Designing a minibinder against a Thioclava DUF2237 protein

The target is a DUF2237 domain-containing protein from Thioclava.

Target sequence: MQMYEAVNVLGGTLQPCSLRPRTGFFRDGSCNTCWEDSGSHTVCAIMTAEFLAWSKYVGNDLSTPRPFHDFPGLKPGDRWCLCAARFLEAVEEGCAPKVMLASTHRDALGIVPMAVLVAHAAERKER

Starting binder: KKITVVSYYDGAELPAEIEKKIEKHPEIDAVYYFILPDVKNFYVEFKDGTTKFLNVAEMEKLINQ

Predicted structure:
């Protein structure tokens, strides 16, 4: 199996998202993906209290640890590889967190438009 | 058509000559110009729904056709 060089939404090399907490579909700290990742855990987002509360309210609790599933529970300030569709849902509800574009996998563009990612970028000065 | 500059630092601009040439290409729907340390990249969305990541040389080749 040849290892593919992963590309972020900026066209550069995918950067790590977080090792503390350890995130990613492969739990290797990067928002890398493959065809088996049906949730597209490709969007590196910076957790906020608002997003976490909304996510819990709508039935996607990201705050409670689930050690059996290797999930530590998230706090504001943590970075995490979100399912792209869950991120887009939060955008539509007006509570989406900021995202690290350099740590967001190019495949996120299959679900989330570039304009939306740029509008929520933590590291940009959009004109 | 929409042209967006995304930079990690203030003051980054797309050169006006390049911007004018992009405006002459009706097949282009949007262009994002990403400025990273030591690397500059373009993301181009075409009206037919296709997309491309282009480096500077590739972008210049595209817009000078």
């Amino acid at each position: 199996m040849q290892m593919y060089e992963a590309v972020n939404v900026l066209g550069g090399t995918l950067q790590p998202c977080s090792l503390r907490p350890r995130t990613g579909f492969f739990r290797d700290g990067s928002c890398n993906t493959c065809w088996e990742d049906s949730g597209s855990h490709t969007v590196c987002a910076i957790m906020t209290a608002e997003f976490l509360a909304w996510s819990k309210y709508v039935g996607n609790d990201l705050s409670t640890p689930r050690p059996f599933h290797d999930f530590p529970g998230l706090k504001p300030g943590d970075r995490w590889c979100l399912c792209a569709a869950r991120f887009l849902e939060a955008v539509e509800e007006g509570c989406a967190p900021k995202v690290m574009l350099a740590s967001t996998h190019r495949d996120a563009l299959g679900i989330v438009p570039m304009a939306v990612l740029v509008a929520h970028a933590a590291e940009r000065k959009e004109r | 058509k929409k042209i967006t500059v995304v930079s990690y630092y203030d003051g980054a601009e797309l050169p006006a000559e390049i911007e004018k040439k992009i405006e002459k290409h009706p097949e282009i729907d949007a262009v994002y110009y990403f400025i990273l340390p030591d690397v500059k990249n373009f993301y181009v969305e075409f009206k037919d729904g296709t997309t491309k990541f282009l480096n500077v040389a590739e972008m210049e080749k595209l817009i000078n056709q």

All structures and binding outcomes here are a computer model's predictions, not measurements.

What does S7→K/E45→D do to the starting binder, our first parent? Predicted affinity falls sharply. Binder S7 only grazes target R124, and E45 only grazes target M114, yet the variant cannot be placed reliably. Such faint contacts do not explain the loss.

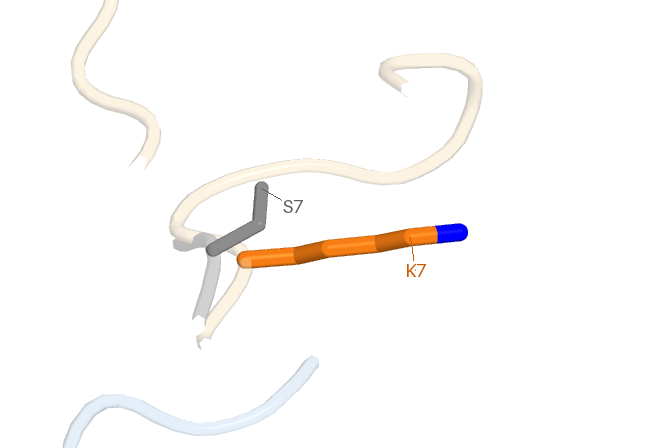
Binder change S7→K, with no target residue near enough to draw; close-ups show old side chains in gray, new ones in orange and target residues in blue. These views use one predicted model apiece and draw its polar contacts as dashes; the text follows the consensus of the predictions, so the two can differ.

How does the binder respond to Y32→F/F34→R? It is far less likely to bind, by the model, which finds no trustworthy arrangement. In the parent, Y32 rests against target M114, A115 and V118 and hydrogen-bonds to the A115 backbone, while F34 covers target L10 and M114. Removing the hydroxyl or putting a charge on this greasy surface could each be responsible.

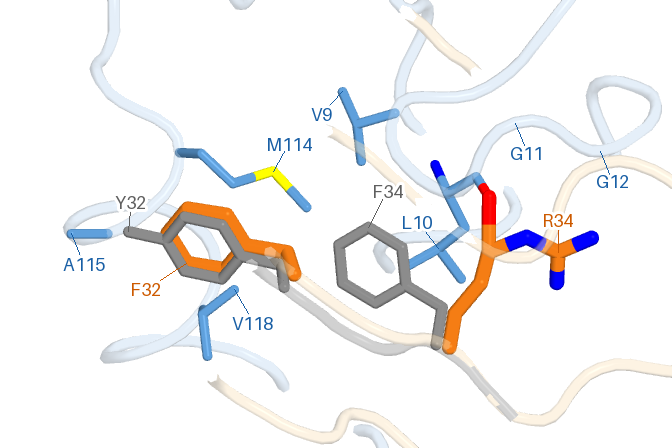
Binder changes Y32→F/F34→R near target L10, M114, A115 and V118.

What about V6→K/N41→Y? The variant scores far below the parent, and its position on the target is uncertain. Binder V6 originally touches target V118, and N41 brushes target L10 and G11. Lysine may suit the nonpolar contact poorly, or tyrosine may crowd the target loop.

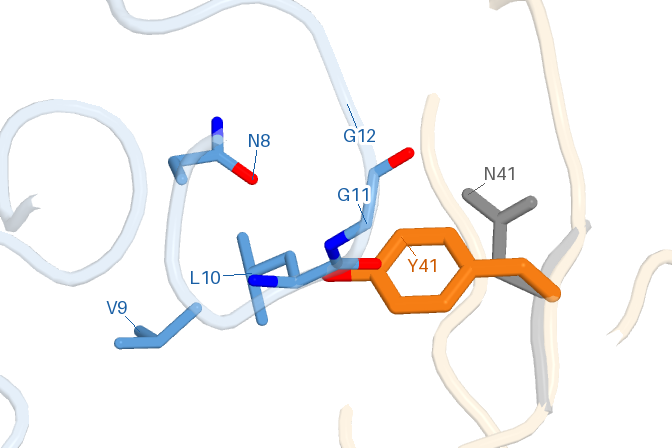
Binder change N41→Y, overlaid on the parent's pose near target L10 and G11.

Where does Y8→T/Y9→D, in a binder loop, lead? Predicted affinity rises, and this becomes the parent. Binder Y8 lies against target E123, which the smaller threonine only skims, and neither residue at position 9 keeps steady contact. The contacts leave the gain unexplained, but the ring at position 8 appears dispensable.

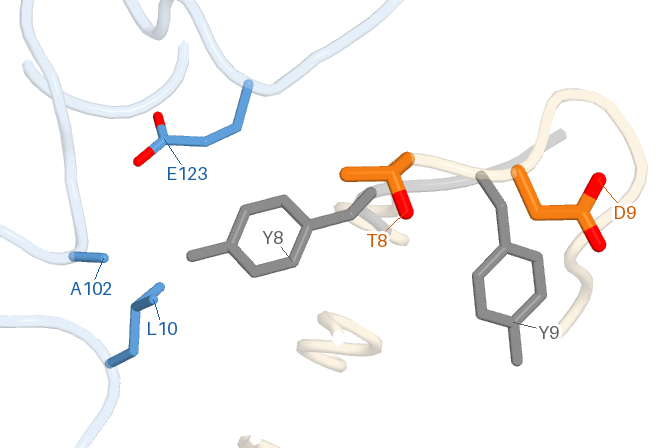
Binder changes Y8→T/Y9→D, with target L10, A102 and E123.

What happens with Y32→K alone? Predicted affinity is much lower, and no dependable pose emerges. The change removes the binder's ring from target M114, A115 and V118, along with its hydrogen bond to A115. A flexible, charged lysine is probably a poor cover for this nonpolar helix face.

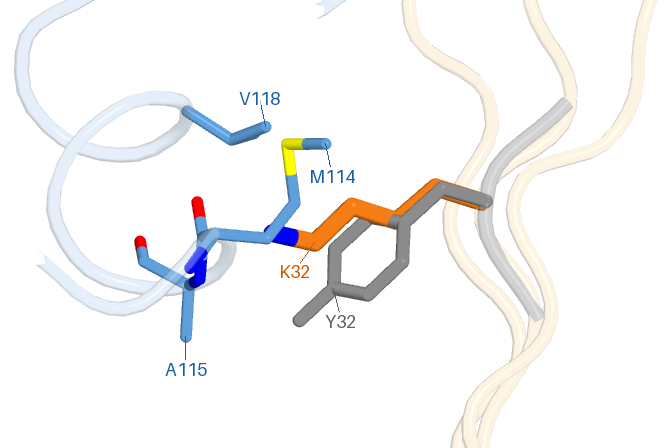
Binder change Y32→K, overlaid on the parent's pose beside target M114, A115 and V118.

How does T4→D/F53→Y compare? It scores above the parent, and both changes are kept. Binder T4 just reaches target V118, whereas D4 forms a salt bridge with target R124. Y53 retains the phenylalanine's contacts with target V9, L10, G11 and R106, gives up L109, and hydrogen-bonds to the V9 backbone. Either new polar interaction could account for the gain.

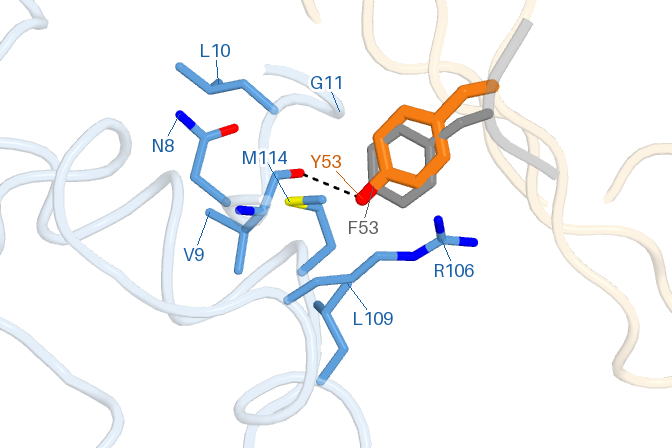
Binder change F53→Y among target V9, L10, G11, R106 and L109.

What follows from L36→F, on the binder's second strand? The design is more likely to bind, by the model, and becomes the parent. Binder L36 touches target L10 and E123. Phenylalanine keeps both and reaches target L101, while nearby binder F34 gains contact with target V118. The larger ring seems to fill nonpolar space that leucine leaves open.

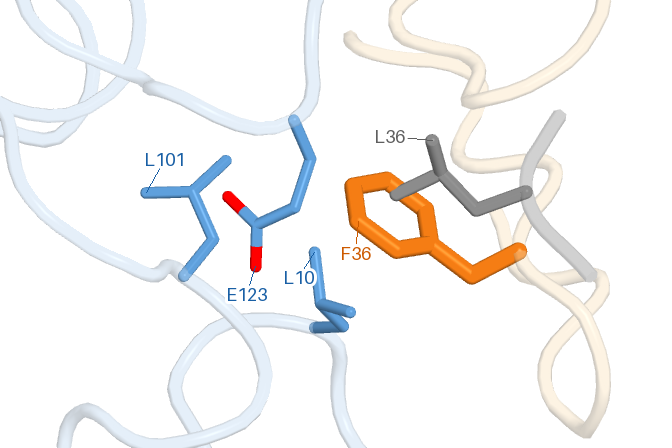
Binder change L36→F with target L10, L101 and E123.

And V5→E, on the first strand? Predicted affinity drops steeply. The backbone of binder V5 hydrogen-bonds to target R124, but E5 hardly meets that residue. Binder V6 also loses R124, F34 loses target V118, and F36 loses target L101. Glutamate favors strands less than valine does, so it may unsettle this stretch and its neighbors.

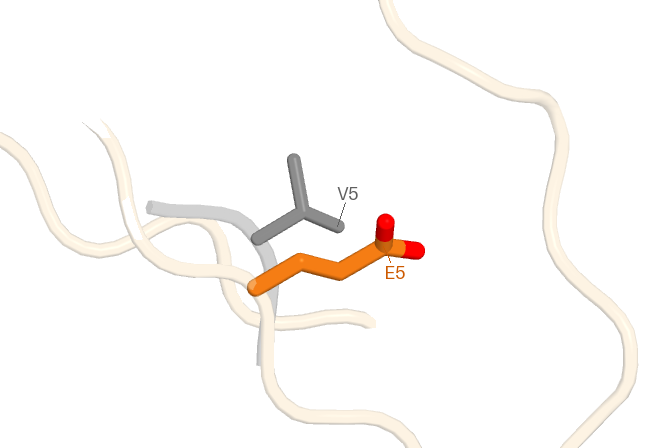
Binder change V5→E, with no target residue within drawing range.

What is the effect of D10→I/V39→P? The variant scores well below the parent and has no reliable placement. In the parent, binder D10 forms a salt bridge with target K125, and V39 touches target L10. Isoleucine cannot pair with a charge, and proline lacks the backbone NH that strands use to pair, so either could do the damage.

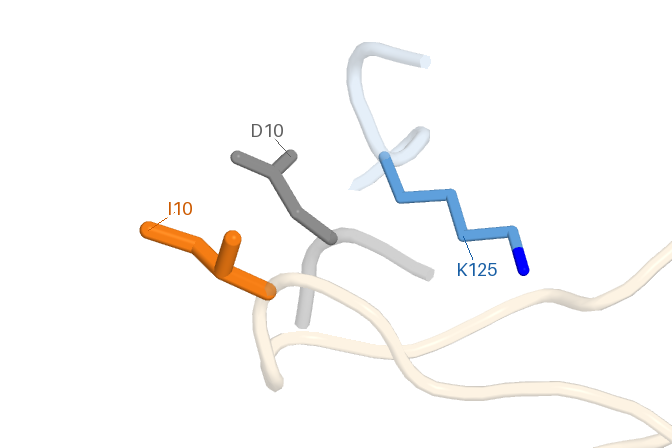
Binder change D10→I beside target K125.

How does F34→M/N41→Q fare? Predicted affinity is lower. Binder F34 spans target L10, M114 and V118, while methionine holds only L10. Q41 preserves N41's hydrogen bond to the target L10 backbone and also bonds to that of G11. The lost nonpolar coverage plausibly outweighs this addition, though the changes are not tested separately.

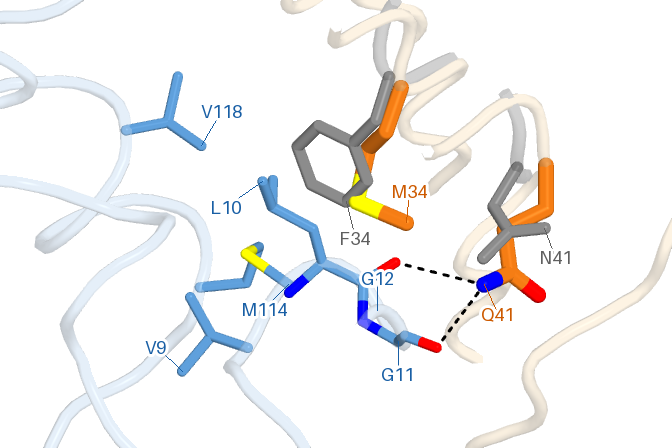
Binder changes F34→M/N41→Q near target L10, G11, M114 and V118.

What does the loop change N55→S bring? Predicted affinity is essentially unchanged, and the parent stays. Neither binder residue has lasting contact with the target. Binder F34 does lose target V118, which suggests that this particular contact matters little by itself.

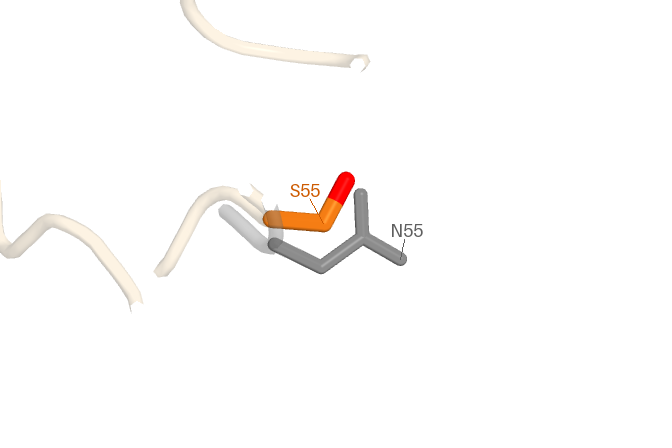
Binder change N55→S, with no target residue close enough to show.

What comes of E45→M? The binder is much less likely to bind, by the model. Its E45 grazes target M114, whereas M45 grazes target A115, and binder Y32 loses its contact with A115. Methionine may disturb the seating of that tyrosine, although so small a shift does not fully explain the result.

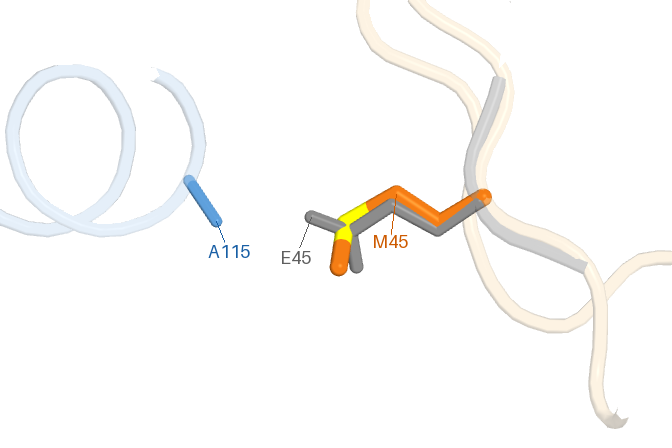
Binder change E45→M near target A115, with the parent overlaid on the variant's pose.

How does the model judge F34→L/Y53→K? Predicted affinity falls a long way, and the complex has no convincing geometry. Both binder rings that border target L10 are gone. Leucine offers less surface than F34, and lysine would trade Y53's ring and its hydrogen bond to target V9 for a positive charge near target R106. Their shares of the loss are unknown.

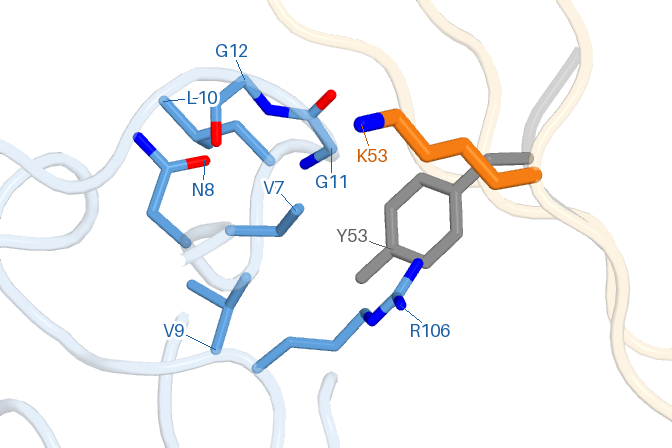
Binder change Y53→K, overlaid on the parent's pose near target V9, L10, G11 and R106.

What about S7→V/N41→S? It scores below the parent. Binder S7 lightly touches target E123, R124 and K125, while V7 makes a backbone-to-backbone hydrogen bond with K125. S41 keeps the hydrogen bond to the target L10 backbone. However, binder D10 loses its contact and salt bridge with K125, which may cost more than the new bond returns.

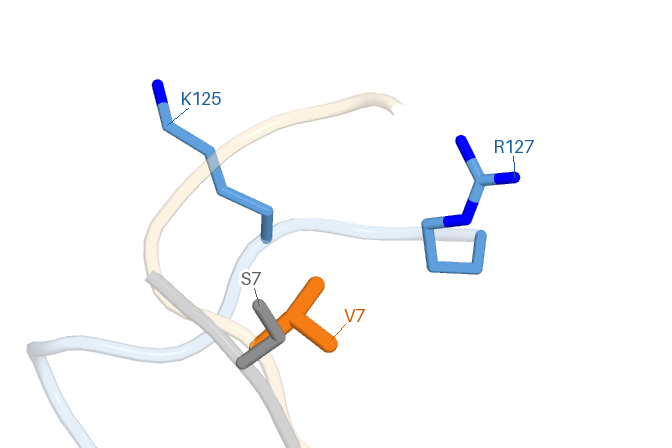
Binder change S7→V with target K125 and R127.

Where does F34→L/F36→N leave the design? Predicted affinity is far lower. Of their target partners, binder position 34 loses M114 and V118, and position 36 loses L101 and E123. Both still touch target L10, and N36 hydrogen-bonds to its backbone. Binder V39 and N41 lose their hold on L10, and V6 leaves target R124. The smaller side chains probably cover too little surface to keep the sheet seated.

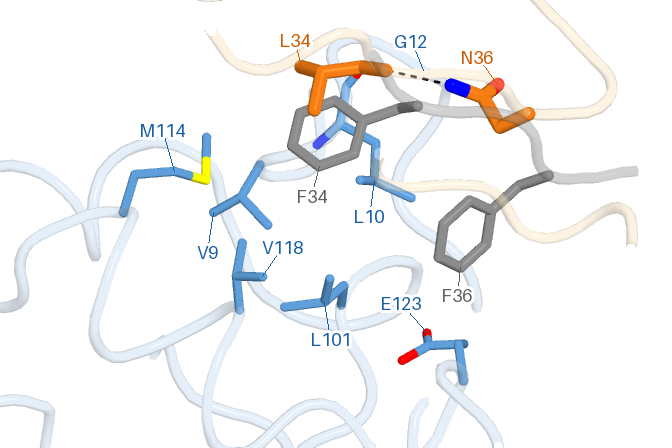
Binder changes F34→L/F36→N near target L10, L101, M114, V118 and E123.

What does F34→Y/E45→D do? The variant scores far below the parent, with no settled pose. Tyrosine would bring a hydroxyl to the nonpolar surface of target L10, M114 and V118, and aspartate shortens the binder side chain that grazes M114. E45→D also appears in the first round, with a similar result, so the hydroxyl cannot be singled out.

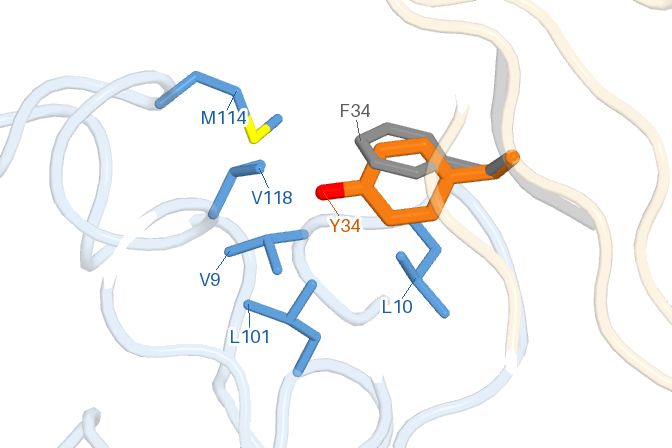
Binder change F34→Y, overlaid on the parent's pose near target L10, M114 and V118.

The best design overall comes from the seventh round and carries T4→D/Y8→T/Y9→D/L36→F/F53→Y. Its predicted affinity is far higher than the starting binder's, and its interface is modelled with confidence.

Final binder: KKIDVVSTDDGAELPAEIEKKIEKHPEIDAVYYFIFPDVKNFYVEFKDGTTKYLNVAEMEKLINQ

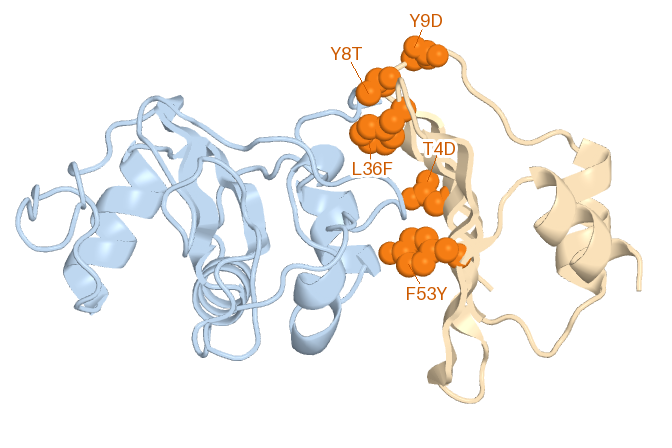
The final complex, with the target in pale blue, the binder in pale orange and side chains that differ from the start as orange spheres.

What does this target want from a binder? The predictions favor a sheet that lays aromatic side chains over target L10, L101, L109, M114, A115 and V118. Binder Y32, F34, F36 and Y43 provide them, supported by V6 and V39. Single changes back phenylalanine over leucine at 36 and tyrosine over lysine at 32. Every replacement of F34 lowers predicted affinity, though always alongside another change, and Y43 is untested.

Around this core, the predictions favor polar partners for the target's loops. Binder N41 and Y53 hydrogen-bond to the backbone of target L10 and V9, the acidic D4 and D10 pair with target R124 and K125, and the V5 backbone also holds R124. They argue against shrinking the core rings or replacing them with charges, against glutamate at 5, and against replacing E45 with methionine or possibly aspartate, despite its faint contact. A new hydrogen bond is not expected to pay when it comes at the expense of nonpolar coverage or a salt bridge.